# Tuning a nanobody against an ankyrin repeat protein

The target is an ankyrin repeat-containing protein from Alteromonadaceae. The site on it is mostly helical, with a little loop, and offers a mix of hydrophobic, polar and charged side chains.

Target sequence: MTFSIDQKLIFAVRGKNLELVKERIAAGGNLNYQDVSHGSALVAAINNNDVTMIQYLIDHGSDVNAENAHGIVPIEIALHHATDEVVRLLAWSGAKLHSRSRPHWRKRLEECLSSR

Starting nanobody (VHH): QVQLVESGGGSAQPGGSLRLSCAVSGSGFRILSMGWFRQAPGKQRELVARIYRANGNTNYADSVKGRFTISRDNGWNTVYLQSNSLKPEDSAVYYCNVRVRFLDTGKLYEYWGQGTQVTVSS

A model of the two together, with the target as the first chain:
Amino acid sequence: MTFSIDQKLIFAVRGKNLELVKERIAAGGNLNYQDVSHGSALVAAINNNDVTMIQYLIDHGSDVNAENAHGIVPIEIALHHATDEVVRLLAWSGAKLHSRSRPHWRKRLEECLSSR
Amino acid sequence: QVQLVESGGGSAQPGGSLRLSCAVSGSGFRILSMGWFRQAPGKQRELVARIYRANGNTNYADSVKGRFTISRDNGWNTVYLQSNSLKPEDSAVYYCNVRVRFLDTGKLYEYWGQGTQVTVSS
């Protein structure tokens, strides 16, 4: 199966291969690409709890508030699956819940931001 | 170590303007966001404005929208608050706030300036 540069960027993130991520970005890979099967690069980094990769992607143009096809924002995914440190990094980088987000996710977010 | 130095406070007449500055010094960290809080006597500290590095988005308190503008230099070493149409209720100590990630440890920290007084005569 032949993968696009955008899909290969996501796979490099999933593999925690920062040097390959840099190469794919330099080759024109779209950091904000949303793959039907594999999601986004930022979400892949969140699922890895990979703070270094998350910060790198954000610094190079990943949209911390990009909704997927179901209207779900990255911080909602982090609140469901990721560590408190990842949640805090996203929030402190400007990630926000939607007003329509479920109350329990808002409660966890508040707890993460108050526990230092 | 991160140090913050606020400047630009002082006295103003109602309807006047002040520009606050906060210089951030130190090394080994990446700025995540910078902002301004204020505290008037007998009140809790409140957010005034914040700017996020990731996307340049800003967040303002409702009480200052349309009157205050947060900005920063290209290197993220200084944050500014342009405070226009000042009112007596804007009188407070204004605190610079930065949120950072240290590059070597990955740990997240929040730092506060010592504050600069803004006084708007009634």

All structures and binding verdicts here come from computation, not experiment. Residues are numbered sequentially along each chain, without an antibody numbering scheme. Each mutant is built from and compared with the parent, meaning the best design so far.

## 1. E110W

E110W, in the nanobody's CDR3 loop, leaves predicted binding about the same. The glutamate rests against target W92, while the tryptophan touches both W92 and L89. The nanobody also docks differently, so this is more than a contact added to an existing interface. The larger hydrophobic surface brings no clear benefit, and the starting design remains the parent.

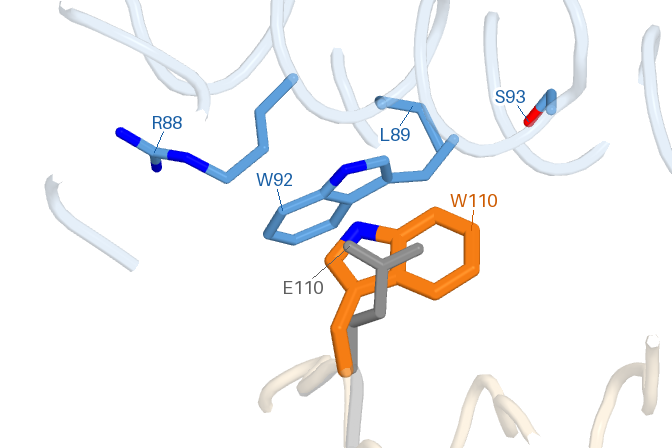
E110W near target R88, L89, W92 and S93, with the old binder laid onto the new pose and the old side chain in gray, the new in orange and target residues in blue. Each close-up shows one of several predicted models, with close polar atoms joined by dashes; some don't hold up in repeat predictions, and the text doesn't count them.

## 2. R101S/E110F

The CDR3 pair R101S/E110F ranks lower. In the parent, R101 lies against target V51 and Q55 and hydrogen-bonds to T52, while the nanobody's E110 meets target W92. The mutant cannot be placed reliably on the target. Serine may be too short to replace arginine's contacts, but either mutation could be responsible.

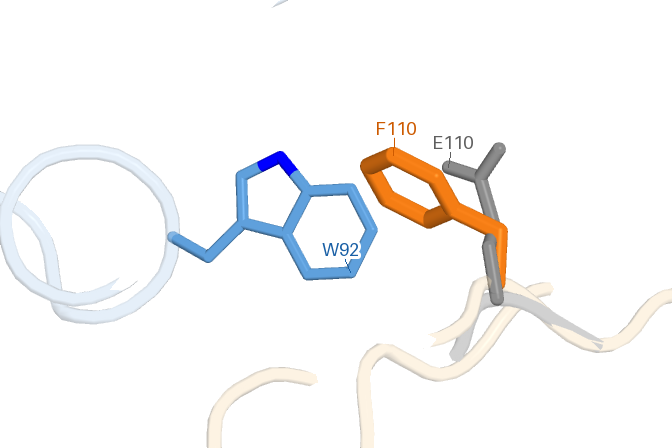
E110F beside target W92, with the mutant laid onto the parent's pose.

## 3. S33Y/A54M

Combining S33Y in CDR1 with A54M in CDR2 makes a poorer predicted binder. The parent's S33 just grazes target W92, and its A54 brushes target I58, V64 and S93. Larger side chains might seem a way to firm up such light contacts, yet no dependable pose emerges. Perhaps one or both positions lack the room.

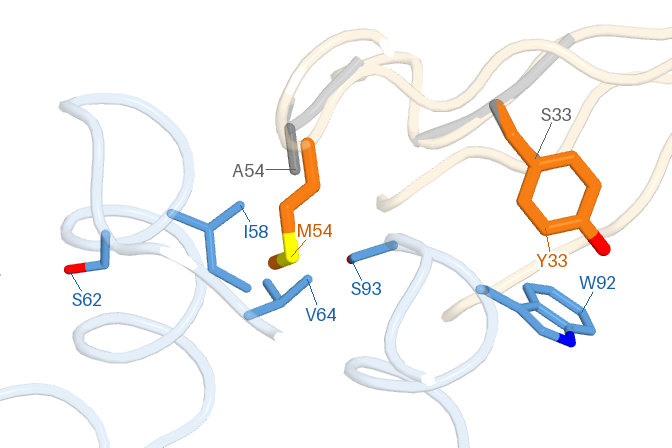
S33Y and A54M laid onto the parent's pose, among target I58, S62, V64, W92 and S93.

## 4. R99P

R99P, in CDR3, is a predicted gain. Proline sits against target W92, as arginine did, and the new contacts appear elsewhere. Nanobody S33 now hydrogen-bonds to the backbone of W92, and nanobody L108 reaches target E85.

Proline restricts the backbone and replaces a long, charged side chain with a compact ring. Either effect could help the neighboring residues settle against the target. This mutant becomes the parent.

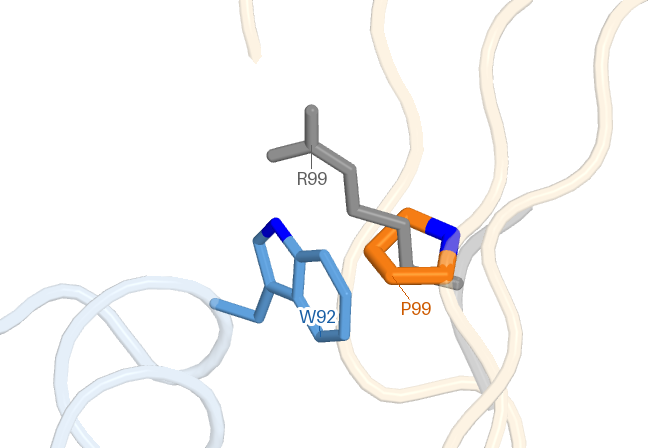
R99P next to target W92.

## 5. N59R

Predicted binding is weaker with N59R in CDR2. The parent's asparagine contacts target K96, whereas the mutant has no trustworthy docked arrangement. Putting a positive arginine beside a positive lysine plausibly causes repulsion, and the extra length may also be hard to fit.

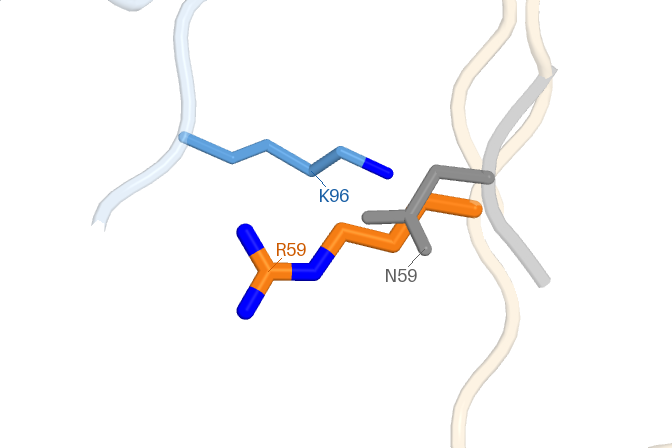
N59R and target K96.

## 6. Y52K

Y52K, also in CDR2, ranks far lower. The tyrosine lies across target W92, S93 and G94, where a helix gives way to a loop. With lysine, the nanobody's placement becomes uncertain. A flexible, charged chain is probably a poor substitute for a broad ring on this surface.

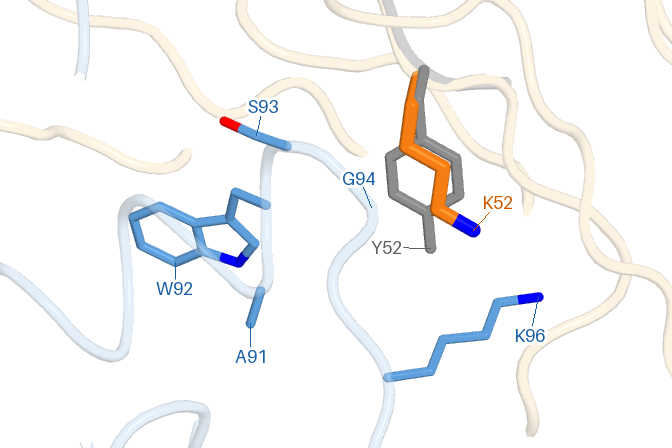
Y52K laid onto the parent's pose, with target A91, W92, S93, G94 and K96.

## 7. S33N/R101F

S33N/R101F, spanning CDR1 and CDR3, is a far better predicted binder. Asparagine keeps the hydrogen bond that serine made to the backbone of target W92. At nanobody position 101, the current parent's arginine contacts only target Q55, while phenylalanine covers both Q55 and V51.

An aromatic ring suits valine's hydrophobic side chain, which makes R101F a tempting explanation. However, neither mutation is tested alone, so the credit belongs to the pair. Both are carried forward.

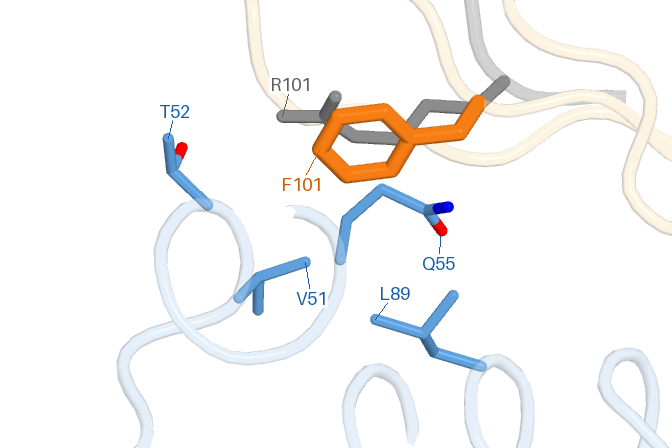
R101F with target V51, T52, Q55 and L89.

## 8. L32I/Y109S

L32I in CDR1 and Y109S in CDR3 are together expected to help. Isoleucine retains leucine's contacts with target L89 and W92 and adds S93. Nanobody position 109 only skims W92, whether it holds tyrosine or serine.

Elsewhere, nanobody F101 picks up target T52 and nanobody E110 picks up target R116, while nanobody L108 loses target R88. The pattern suggests a small adjustment in fit across the interface, though it does not reveal which mutation drives it. The pair joins the parent.

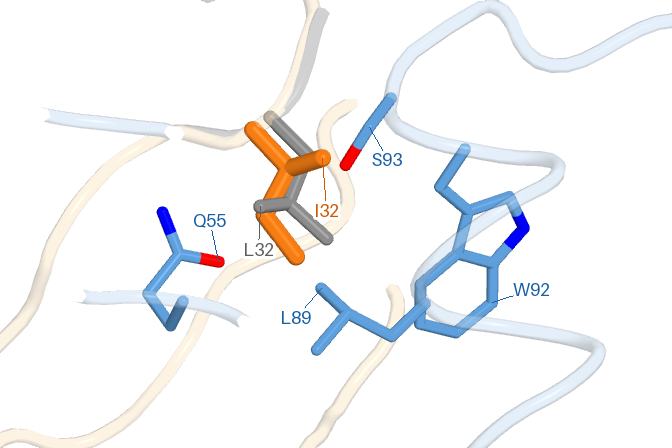
L32I among target Q55, L89, W92 and S93.

## 9. L103Y

With L103Y in CDR3, predicted binding is stronger. Neither leucine nor tyrosine makes a consistent contact with the target, so the contacts do not explain the result. An indirect effect on the loop's shape is one possibility. L103Y is kept in the parent.

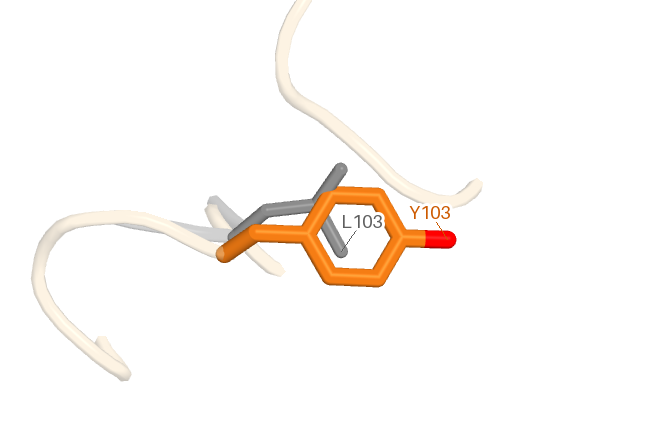
L103Y, with no target residue close enough to be drawn.

## 10. Y52H/F101T

Y52H/F101T, in CDR2 and CDR3, brings a large predicted loss. Histidine trades tyrosine's packing across target W92, S93 and G94 for a hydrogen bond to the W92 backbone. Threonine touches and hydrogen-bonds to target Q55, but gives up phenylalanine's contacts with V51 and T52.

The nanobody's R30 and L108 gain contacts with target Q55 and R88, respectively, and its E110 loses target R116. The new hydrogen bonds apparently cannot make up for the lost packing of two large rings, although the cost cannot be divided between them.

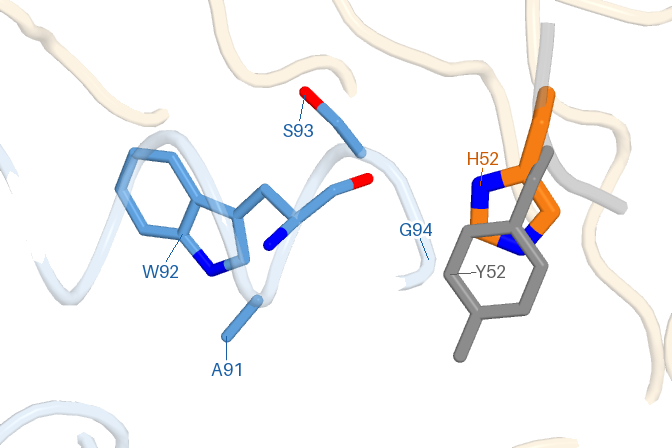
Y52H beside target A91, W92, S93 and G94.

## 11. K107R

The CDR3 mutation K107R ranks about level with the parent. Lysine hardly reaches target E85, whereas arginine forms a salt bridge with it. Pairing charges means giving up some of their interactions with water, which may cancel the benefit here. The parent keeps its lysine.

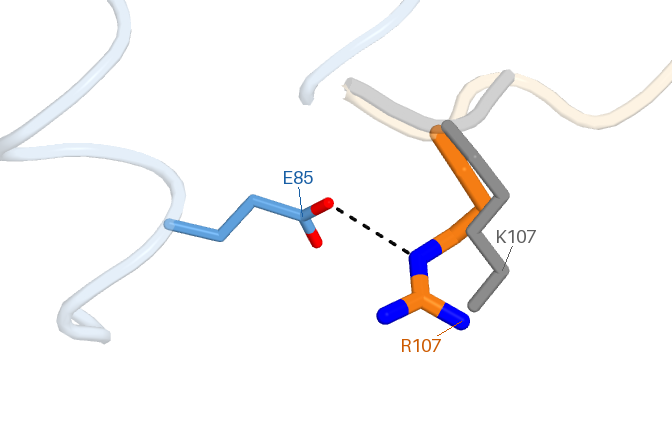
K107R and target E85.

## 12. R30L/E110R

R30L in CDR1 plus E110R in CDR3 gives a much poorer predicted binder. The parent's R30 forms a salt bridge with target D59. Leucine cannot, and it rests against target Q55 instead. At nanobody position 110, arginine keeps glutamate's contact with target W92 but loses the one with R116, possibly because like charges repel. Both mutations could spoil the charge match, and their effects are not separated.

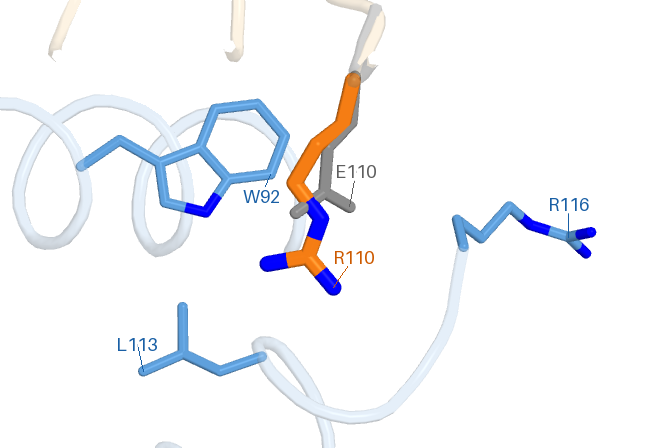
E110R with target W92, L113 and R116.

## 13. Y52R/P99A

Predicted binding is far weaker for Y52R/P99A, in CDR2 and CDR3. Both original residues contact target W92, and the tyrosine also spans S93 and G94. The mutant finds no convincing pose. Losing the aromatic ring, loosening CDR3 or both could account for this.

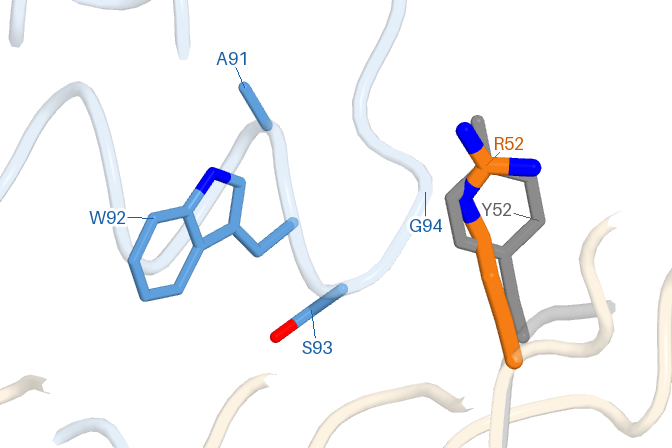
Y52R near target A91, W92, S93 and G94.

## 14. R30E/F101I

R30E/F101I, in CDR1 and CDR3, is expected to hurt badly. The mutant's placement is too uncertain to read contacts from, but the parent offers clues. Glutamate puts a negative charge where arginine paired with the negative target D59. Isoleucine remains hydrophobic but lacks the flat ring that covers target V51, T52 and Q55. Either change may contribute.

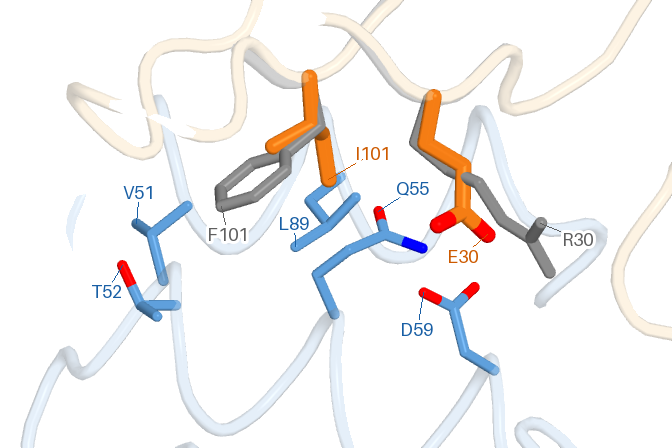
R30E and F101I laid onto the parent's pose, with target V51, T52, Q55, D59 and L89.

## 15. E110F

On its own, E110F in CDR3 ranks far below the parent. Phenylalanine touches target W92 and R116, just as glutamate does, so the contact partners alone do not explain the drop.

Glutamate's negative charge may be valuable near R116, even without a modelled salt bridge. That would fit the neutral result for E110W, which comes from a design with no contact between these two residues and involves a different pose.

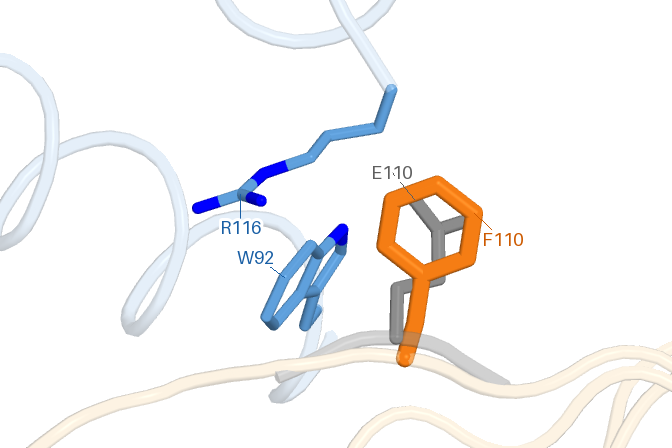
E110F beside target W92 and R116.

## 16. Y52D

Y52D in CDR2 is a predicted loss. The short aspartate makes only glancing contact with target W92, S93 and G94, the stretch that tyrosine covers. Nanobody R50 gains a hydrogen bond to the backbone of target A91, but this seems too little to replace the ring.

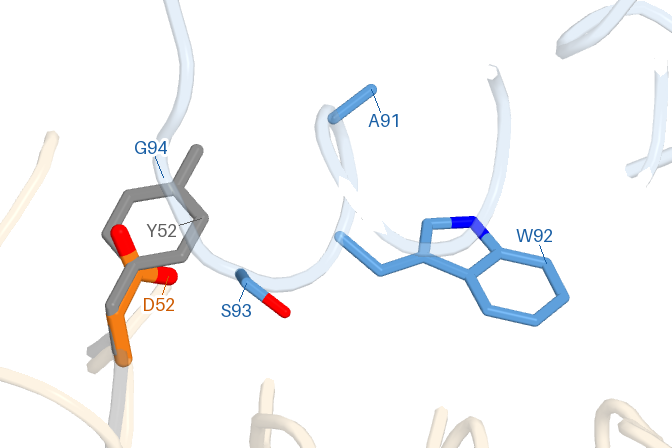
Y52D with target A91, W92, S93 and G94.

## 17. Y52R

Y52R alone, in CDR2, makes predicted binding much weaker. Arginine holds on to target G94 but loses W92 and S93. This mutation is therefore enough to cause a large predicted loss without P99A. Taken with the lysine, histidine and aspartate mutants, it suggests that the position needs tyrosine's broad packing surface.

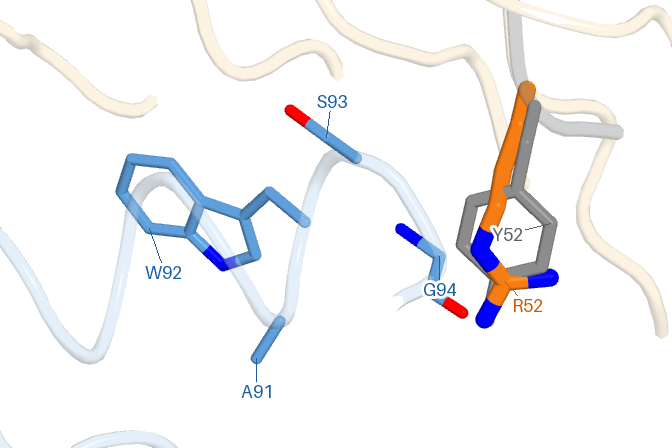
Y52R alongside target A91, W92, S93 and G94.

## The best design

The best design is mutant 9, which carries L32I/S33N/R99P/R101F/L103Y/Y109S. It ranks far higher than the starting nanobody, and its interface is predicted with confidence.

Final sequence: QVQLVESGGGSAQPGGSLRLSCAVSGSGFRIINMGWFRQAPGKQRELVARIYRANGNTNYADSVKGRFTISRDNGWNTVYLQSNSLKPEDSAVYYCNVPVFFYDTGKLSEYWGQGTQVTVSS

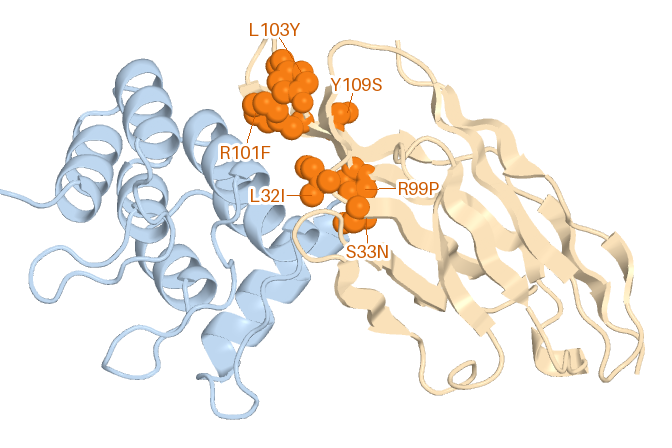
The whole final complex, with the target in pale blue, the nanobody in pale orange and the side chains that differ from the start as orange spheres.

## What this target wants from a binder

The predictions favor a binder that surrounds target W92. On the nanobody, that means tyrosine at 52, a compact proline at 99 and aliphatic side chains at 32 and 108, which also meet target L89. A small polar residue at 33 supplies a hydrogen bond to the W92 backbone. Nanobody L108 also touches target V51 and hydrogen-bonds to E85 through its own backbone.

Over target V51, T52 and Q55, the favored designs place phenylalanine at nanobody position 101. They also keep complementary charges, with nanobody R30 against target D59 and nanobody E110 near target R116. The evidence for positions 30, 32, 33 and 101 comes from paired mutations, so those individual preferences are less certain.

The predictions argue against replacing nanobody Y52 with a charged residue, putting arginine beside target K96, or swapping E110 for phenylalanine once it meets R116. Adding bulk at nanobody positions 33 and 54 together is also disfavored. An extra hydrogen bond or salt bridge does not guarantee a predicted gain here, especially when it comes at the expense of aromatic packing.